# Mutating a minibinder against a Nudix hydrolase domain-containing protein

The target is a bacterial Nudix hydrolase domain-containing protein.

Target sequence: MNHTGTVSVGFHNIGTIDDHLLRYAVICSFHGDKLVCVRHHKRSTWEIPGGRRELGESMDETARRELFEETGAEYFDIQSVCEYHVLMNEQYSFGRIYTSNIQVFGELPVSEIVEVKLFEKLPDFLTYPDIQPKLLEKALSLKASETKSFY

Starting binder sequence: MLTEFEKELIKIMRKDLKKAEKKYKKIYKLVNGMNVRLISERQSKDGKSIRMVFKNESTGIYYEVFSRLKGKRALWSLSRLTKEEVKEIIK

Predicted structure:
Amino acid sequence: MNHTGTVSVGFHNIGTIDDHLLRYAVICSFHGDKLVCVRHHKRSTWEIPGGRRELGESMDETARRELFEETGAEYFDIQSVCEYHVLMNEQYSFGRIYTSNIQVFGELPVSEIVEVKLFEKLPDFLTYPDIQPKLLEKALSLKASETKSFY
Amino acid sequence: MLTEFEKELIKIMRKDLKKAEKKYKKIYKLVNGMNVRLISERQSKDGKSIRMVFKNESTGIYYEVFSRLKGKRALWSLSRLTKEEVKEIIK
């Protein structure tokens, strides 16, 4: 780890973090065997779909909204798998990790996201290289149970 | 392995029906034609989301079908549910 700032990521069971502290949804999303990543129009890097909770939303509402807005997903499954924190520059942030199998994509809505792409593995040039690989690794370790997934 | 109800329901979910109401009608026709019971159907206050819970009486498995209108189209999700999740949804 370089020393321009410390970054650590930790994981917690669903329900451990007080709901009012949960601000971010991250949706580790797949189409078939391929990982779905998105690219912000101002960037050349890739990220896992997700985003910030809006006022009045539940976390699940946030996850469904962000998945649609960033990928155009119109038929999918989605399930929460754990909660996480990021400690960076002595500040905590908290989120919930979901997995999804997207079966049908519609048109990409107009948003900050300009491209949706399928990858065999997490790509090399990531917007959040110190965070999102850890989130994906944890999500995959928990995805072994497919009791809610049909795919 | 998918059950027969799951196979038929997934076929309906994958269809690109231009109006959500047509997909609802197909879902209910499938349910009425099989040993499946509607447990709950709830609409959001803004009228744009519907959450349906079904039980396949032959297998005991519960399902959630969720939809939300986005303009002329809708987004859809389908999941199996645990009994605990059903209690929370219909509470």
């Amino acid at each position: 780890m370089n020393h321009t700032g410390t970054v650590s990521v930790g994981f917690h069971n669903i329900g451990t973090i007080d709901d009012h502290l949960l601000r971010y949804a991250v949706i580790c999303s797949f189409h078939g065997d391929k990982l779905v990543c998105v690219r912000h129009h101002k960037r050349s890097t890739w990220e896992i779909p997700g985003g910030r909770r809006e006022l009045g939303e539940s976390m699940d509402e946030t996850a469904r909204r962000e998945l649609f807005e960033e990928t155009g997903a119109e038929y999918f499954d989605i399930q929460s798998v754990c909660e996480y924190h990021v400690l960076m520059n002595e500040q905590y942030s908290f989120g919930r990790i979901y997995t999804s199998n997207i079966q049908v994509f519609g048109e990409l809505p107009v948003s900050e996201i300009v491209e949706v792409k399928l990858f065999e593995k997490l790509p090399d040039f990531l917007t959040y290289p110190d965070i999102q690989p850890k989130l994906l690794e944890k999500a995959l370790s928990l995805k072994a149970s497919e009791t809610k997934s049909f795919y | 392995m998918l059950t027969e109800f799951e196979k038929e329901l997934i076929k309906i979910m994958r269809k690109d029906l231009k109006k959500a109401e047509k997909k609802y009608k197909k879902i209910y026709k499938l349910v009425n034609g099989m040993n499946v019971r509607l447990i709950s159907e709830r609409q959001s206050k803004d009228g744009k989301s519907i959450r349906m819970v079904f039980k396949n009486e032959s297998t005991g498995i519960y399902y959630e079908v969720f939809s939300r209108l986005k303009g002329k189209r809708a987004l859809w999700s389908l999941s199996r549910l645990t009994k605990e999740e059903v209690k929370e949804i219909i509470k």

All structures and outcomes here are computed predictions, with no experimental check.

## 1. L2P

Predicted binding to the target, given L2P, drops sharply. Binder Leu2 sits in the N-terminal loop against target Phe150, whereas the proline variant cannot be placed reliably on the target. Proline may restrict the loop and remove a useful hydrophobic contact. The starting design remains the baseline.

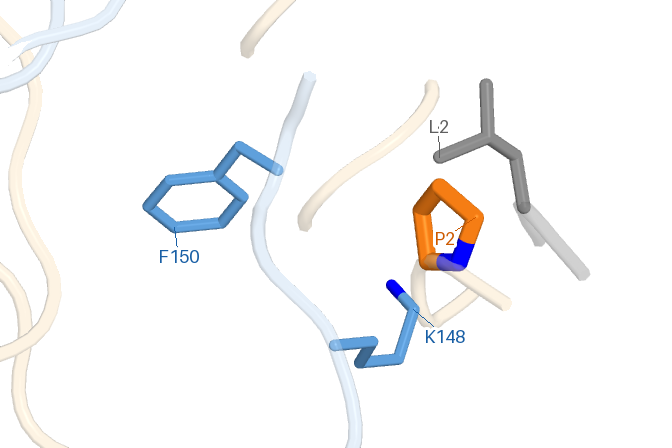
L2P near target Lys148 and Phe150, with the old side chain gray, the new one orange and target residues blue. Dashes in these pictures mark polar contacts in a single prediction; the text goes by what most predictions agree on, which may be fewer bonds.

## 2. I10Y/W76K

Our calculations indicate that I10Y/W76K strongly disfavors complex formation. In the baseline, binder Ile10 in helix 1 touches target Phe150 and Tyr151, and binder Trp76 in strand 4 makes backbone hydrogen bonds with target Glu74 and Phe76. The variant has no dependable binding mode and is dropped. Lysine may destabilize the pairing strand, or tyrosine may crowd the helix contact.

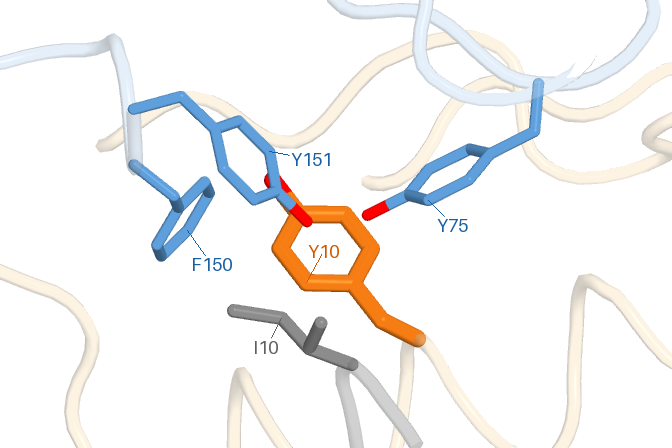
I10Y laid onto the earlier pose, with target Tyr75, Phe150 and Tyr151.

## 3. L2Y/K11M/L75V

Once L2Y/K11M/L75V is in the sequence, predicted affinity is higher. Binder Tyr2 keeps the contact with target Phe150, and binder position 11 in helix 1 still has no lasting partner. In strand 4, Val75 meets target Phe68, Glu74 and Phe76, as leucine did.

Binder Leu78 gains a backbone hydrogen bond with target Ile78 and binder Thr82 reaches target Lys148, although binder Ile10 leaves target Phe150. Valine's preference for strands could explain the longer pairing, but its effect is not isolated. This variant becomes the baseline.

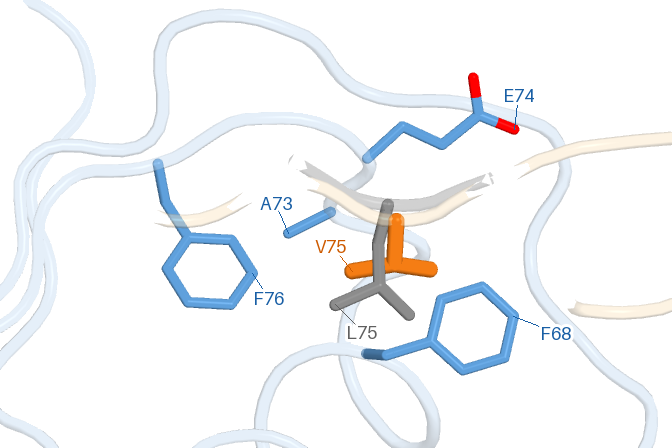
L75V with target Phe68, Ala73, Glu74 and Phe76.

## 4. Y2M/T82Q

In this model, Y2M/T82Q appears to leave the binder worse at binding. In the binder's loops, Met2 only grazes target Phe150, and Gln82 trades threonine's contact with target Lys148 for a hydrogen bond to the target Ser80 backbone. Binder Leu78 loses its bond to target Ile78, and binder Glu85 its salt bridge to target Lys148. The new bond apparently fails to cover these losses, and the baseline stands.

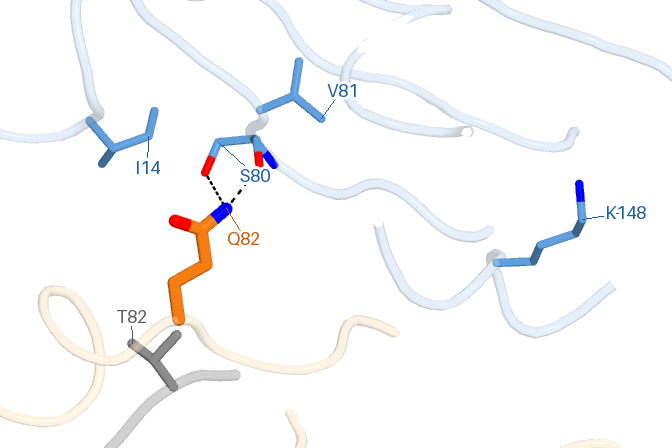
T82Q with target Ile14, Ser80, Val81 and Lys148.

## 5. R14L/E64L/E85I

Swapping in R14L/E64L/E85I is expected to give a much weaker binder. Binder Arg14 in helix 1 rests against target Tyr75 in the baseline, while binder Glu64 (strand 3) and Glu85 (helix 3) form salt bridges with target Arg64 and Lys148, respectively. Hydrophobic replacements cannot pair with those charges, which may be why no convincing complex emerges. None is kept.

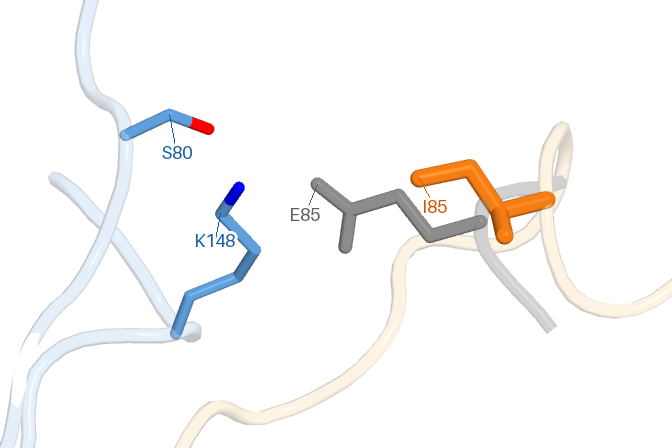
E85I laid onto the earlier pose, with target Ser80 and Lys148.

## 6. F66Y/S77A

The binder bearing F66Y/S77A is predicted to engage the target more tightly than the baseline does. Binder Tyr66 in strand 3 keeps an aromatic ring against target Arg64. Binder Ala77 in strand 4 retains serine's contact with target Phe76 and also reaches that arginine, suggesting that a small nonpolar group fits well here.

Elsewhere, binder Tyr2 gains a hydrogen bond to target Gln103, and binder Ile10 and Arg73 meet target Tyr75 and Phe68, respectively. Binder Thr82 leaves target Lys148. Both mutations carry forward, their contributions unresolved.

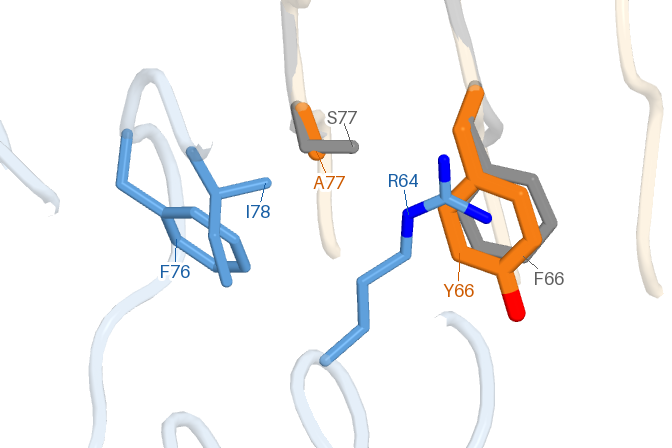
S77A and F66Y with target Arg64, Phe76 and Ile78.

## 7. A74G

Computed binding, given A74G, stays about level. At the start of binder strand 4, alanine and glycine alike only brush target Glu74, so the methyl group seems dispensable. Binder Lys72 gains a backbone hydrogen bond to that glutamate, perhaps offsetting the contacts binder Arg73 loses with target Phe68 and Glu107. The baseline keeps alanine.

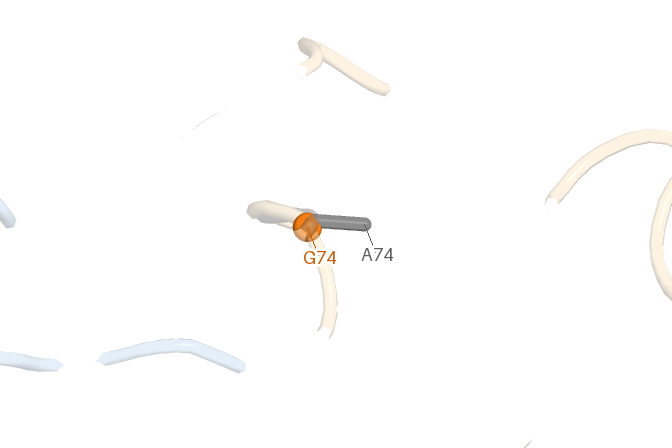
A74G, with no target residue close enough to draw.

## 8. Y66A/A74P/S79F

Our calculations indicate that Y66A/A74P/S79F heavily disfavors the complex. The baseline has binder Tyr66 against target Arg64, binder Ala74 skimming target Glu74, and binder Ser79 hydrogen-bonded to the target Ile78 backbone. The variant finds no reliable placement and is discarded. The lost ring, a proline entering strand 4 and a bulky replacement for serine are all plausible causes.

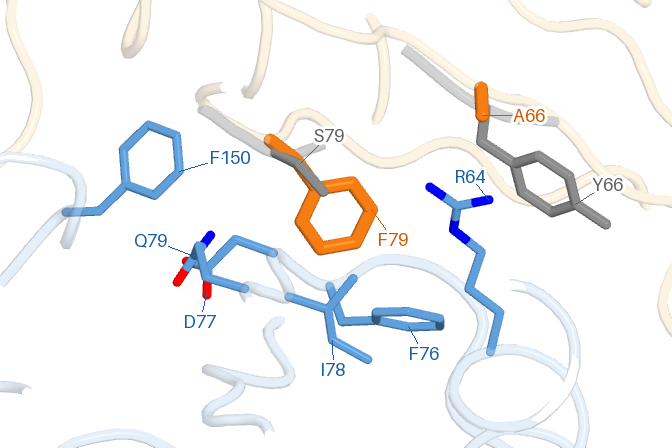
S79F and Y66A laid onto the earlier pose, with target Arg64, Phe76, Asp77, Ile78, Gln79 and Phe150.

## 9. M34Y/K70L

With M34Y/K70L in the sequence, modelled affinity is higher. Both positions lie in binder loops, and position 34 makes no persistent target contact before or after. Binder Leu70 lies against target Phe68, as lysine did, and binder Arg14 gains contact with target Val104. Leucine plausibly suits the aromatic ring better than a charged side chain, though the new tyrosine could help indirectly. The pair joins the baseline.

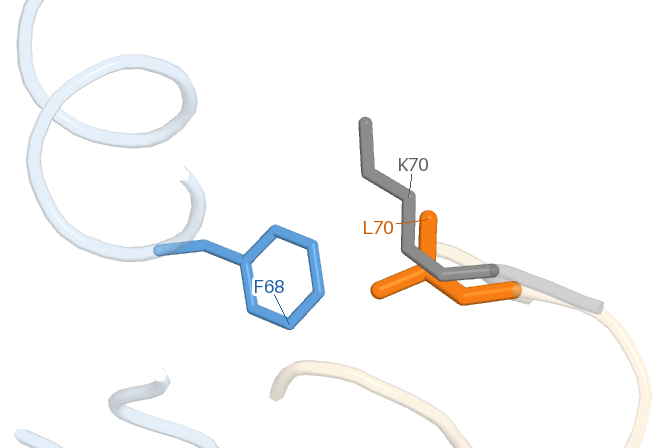
K70L with target Phe68.

## 10. M1F/A74G/R80L

In this model, M1F/A74G/R80L appears to make the binder far worse at binding. In the baseline, the binder's terminal Met1 pairs its backbone with target Phe150. Binder Arg80 in strand 4 hydrogen-bonds to the backbone of target Thr147 and Ser149 and lies against target Lys148 and Phe150.

The variant docks differently: binder Leu80 meets target Tyr75, Phe76 and Asp77, binder Phe1 only skims target Tyr75 and Gln103, and binder Gly74 has no stable partner. Since A74G alone is neutral in variant 7, suspicion falls on the other mutations, including the loss of arginine's hydrogen-bond donors. The baseline stands.

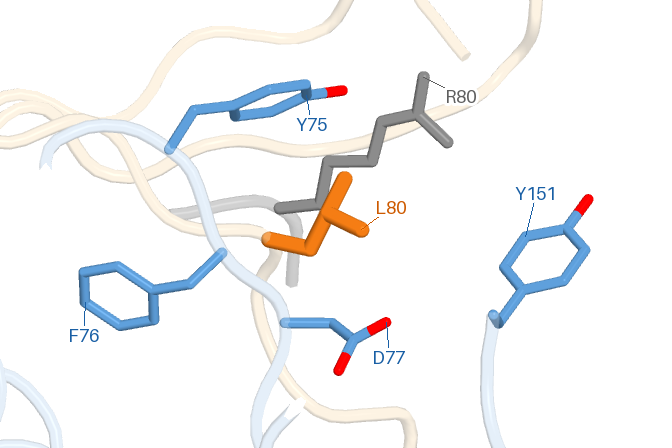
R80L, with the old binder laid onto the new pose, beside target Tyr75, Phe76, Asp77 and Tyr151.

## 11. A77F

Swapping in A77F is predicted to give a weaker binder. Binder Ala77 fits against target Arg64 and Phe76. Phenylalanine touches target Phe68 and Glu74 as well, but the binder sits in a different pose. The ring is probably too large for the original site, so its extra contacts likely reflect displacement. Alanine stays.

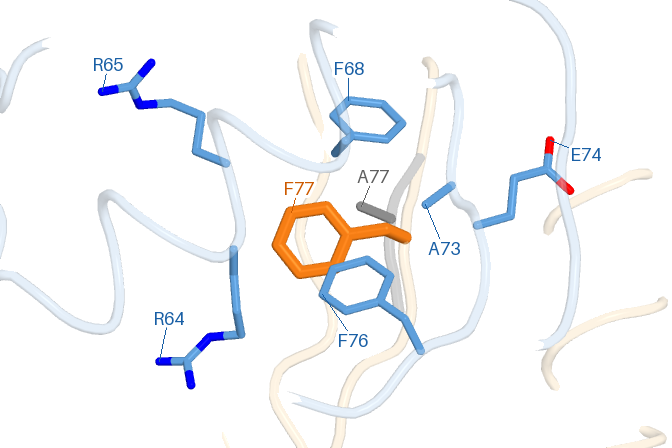
A77F, with the old binder laid onto the new pose, beside target Arg64, Arg65, Phe68, Ala73, Glu74 and Phe76.

## 12. M13Q/E64D

The binder bearing M13Q/E64D is expected to engage the target much less tightly than the baseline does. Binder Met13 in helix 1 rests on target Tyr75, which glutamine hardly reaches. Binder Ile10 and Leu78 also lose that ring, while binder Trp76 picks it up and binder Tyr2 bonds to target Asp77. Binder Asp64 preserves the salt bridge with target Arg64, so disturbed packing seems the likelier cause. Neither mutation is kept.

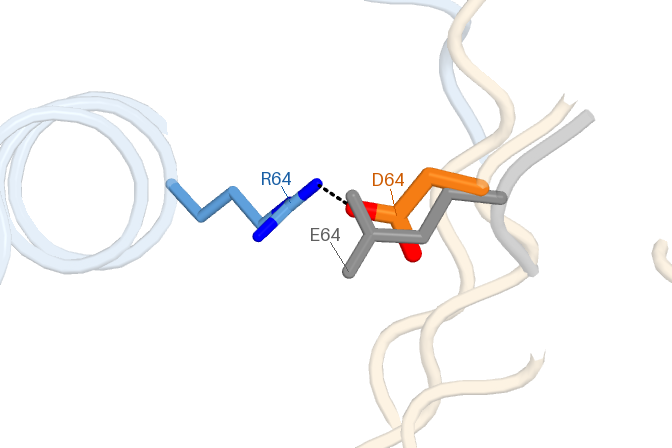
E64D with target Arg64.

## 13. A77V/E85P

Predicted binding, given A77V/E85P, falls steeply. The pose changes, with binder Val77 touching target Phe68, Glu74 and Phe76 but no longer target Arg64. Binder Pro85 loses glutamate's hydrogen bond to target Ser80 and salt bridge to target Lys148. Valine may crowd the strand interface, and proline may also distort helix 3. The baseline is unchanged.

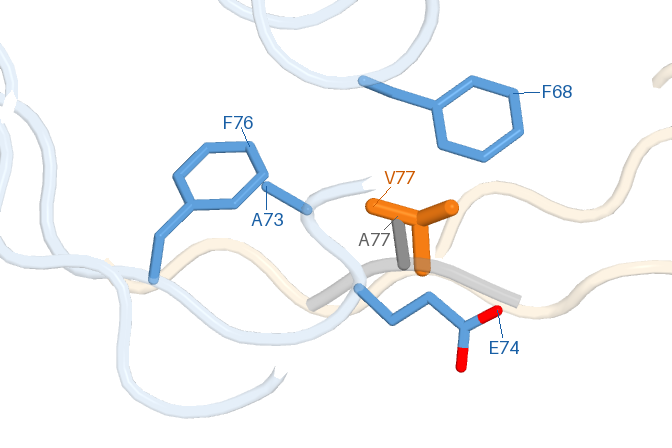
A77V, with the old binder laid onto the new pose, beside target Phe68, Ala73, Glu74 and Phe76.

## 14. I10H/V75P

Our calculations indicate that I10H/V75P is roughly neutral toward complex formation. Binder His10 replaces nonpolar contact with a hydrogen bond to target Tyr75. Binder Pro75 keeps target Phe68 and exchanges target Phe76 for Glu74, while binder Leu70 reaches target Arg65. Proline often disrupts strands, but may be tolerated here because the pairing with the target runs through neighboring residues. The variant is not carried forward.

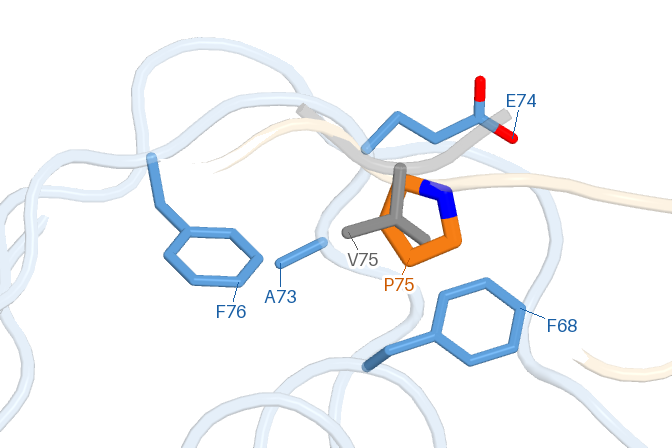
V75P with target Phe68, Ala73, Glu74 and Phe76.

## 15. M13S

Once M13S is in the sequence, computed affinity is far lower. Binder Ser13 scarcely reaches target Tyr75, and binder Leu78 loses that ring too. Hydrogen bonds from binder Met1 to target Phe150 and binder Arg14 to target Gln103 disappear, though binder Tyr2 gains one to target Asp77. This single mutation echoes variant 12 and suggests that the site needs a long, nonpolar side chain. Methionine stays.

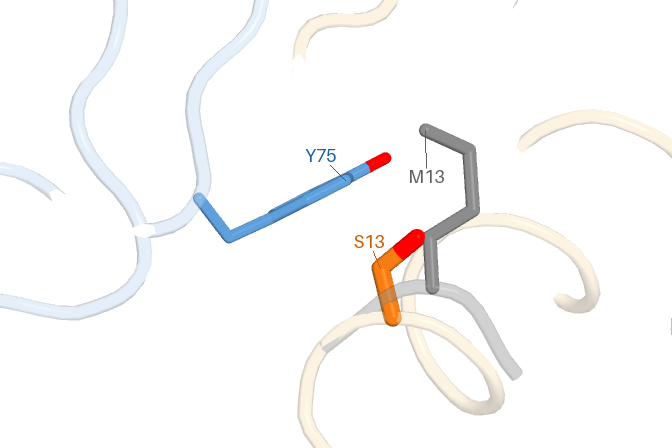
M13S with target Tyr75.

## 16. L78V

In this model, L78V appears to leave the binder much worse at binding. Binder Leu78 in strand 4 spans target Tyr75 and Phe150 and pairs its backbone with target Phe76 and Ile78. Of these target partners, valine retains only Phe76 and Phe150.

Binder Ile10 shifts from target Tyr75 to Phe150, binder Tyr2 moves its hydrogen bond from target Gln103 to the Phe150 backbone, and binder Met1 loses its bond there. Valine suits strands but seems too short to bridge the rings. Leucine stays.

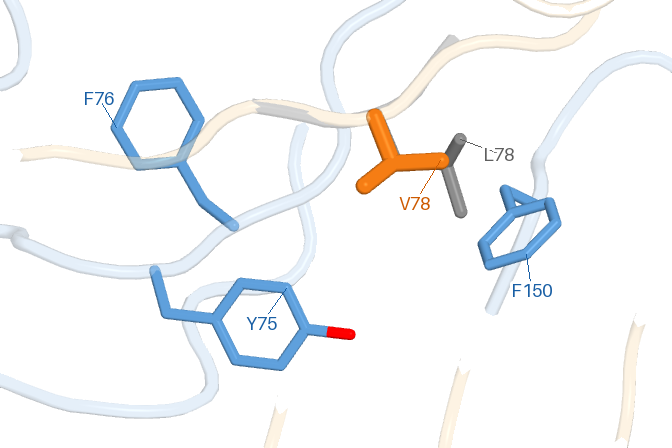
L78V with target Tyr75, Phe76 and Phe150.

## 17. G71K

Swapping in G71K is predicted to give a stronger binder. Neither glycine nor lysine at this binder loop position holds a steady contact with the target, and binder Arg14 loses touch with target Val104. The contacts do not explain the gain. The variant becomes the baseline.

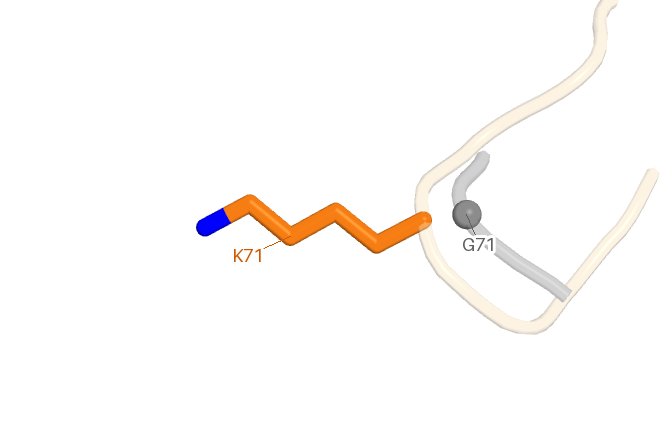
G71K, with no target residue close enough to draw.

## 18. K7I/R68Q

The binder bearing K7I/R68Q is modelled as engaging the target less tightly than the baseline does. Binder positions 7 (helix 1) and 68 (strand 3) lack lasting target contacts before and after. Binder Leu17 leaves target Glu74, while binder Arg14, Leu70 and Lys71 reach target Val104, Arg65 and Phe68, respectively. These shifts offer no clear explanation, and the mutations are dropped.

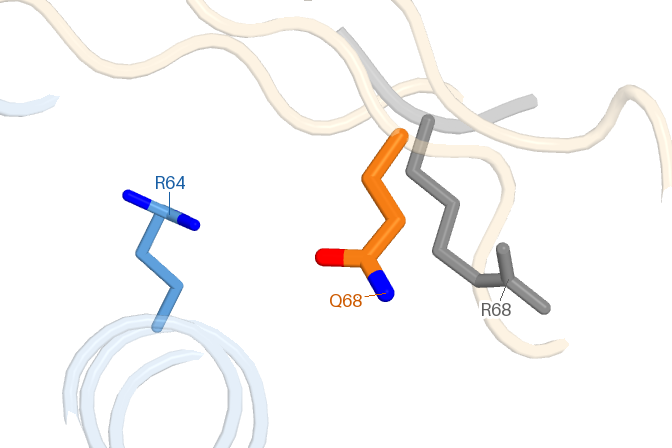
R68Q with target Arg64.

## The resulting design

Variant 17 is the best overall, carrying L2Y/K11M/M34Y/F66Y/K70L/G71K/L75V/S77A. It is predicted to bind far better than the starting design, and its interface is modelled with confidence.

Final sequence: MYTEFEKELIMIMRKDLKKAEKKYKKIYKLVNGYNVRLISERQSKDGKSIRMVFKNESTGIYYEVYSRLLKKRAVWALSRLTKEEVKEIIK

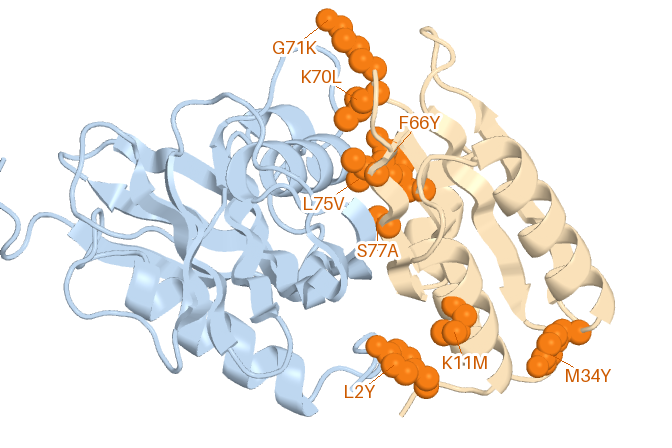
The whole final complex, with the target pale blue, the binder pale orange and side chains that differ from the start as orange spheres.

## What this target wants from a binder

The predictions favor a binder strand that pairs through the backbones of Trp76 and Leu78 with target Glu74, Phe76 and Ile78. Side-chain size along it appears critical. Binder position 77 does best small, as alanine, while position 78 favors leucine over the shorter valine.

They also favor nonpolar cover for the target's aromatic rings. The clearest case is binder Met13 on target Tyr75. Binder Tyr2 on target Phe150, and binder Leu70 and Val75 on target Phe68, fit the same pattern, although each arrives alongside other mutations.

Around this core, the preferred designs keep binder Glu64 and Tyr66 at target Arg64, binder Glu85 at target Lys148, and binder Arg80 against the backbone of the target's C-terminal tail. The evidence for these also comes from combined mutations.

The predictions argue against proline at binder position 2, a short polar residue at 13, bulk at 77 and a shorter side chain at 78. More tentatively, they disfavor replacing the binder's charged interface residues with nonpolar ones.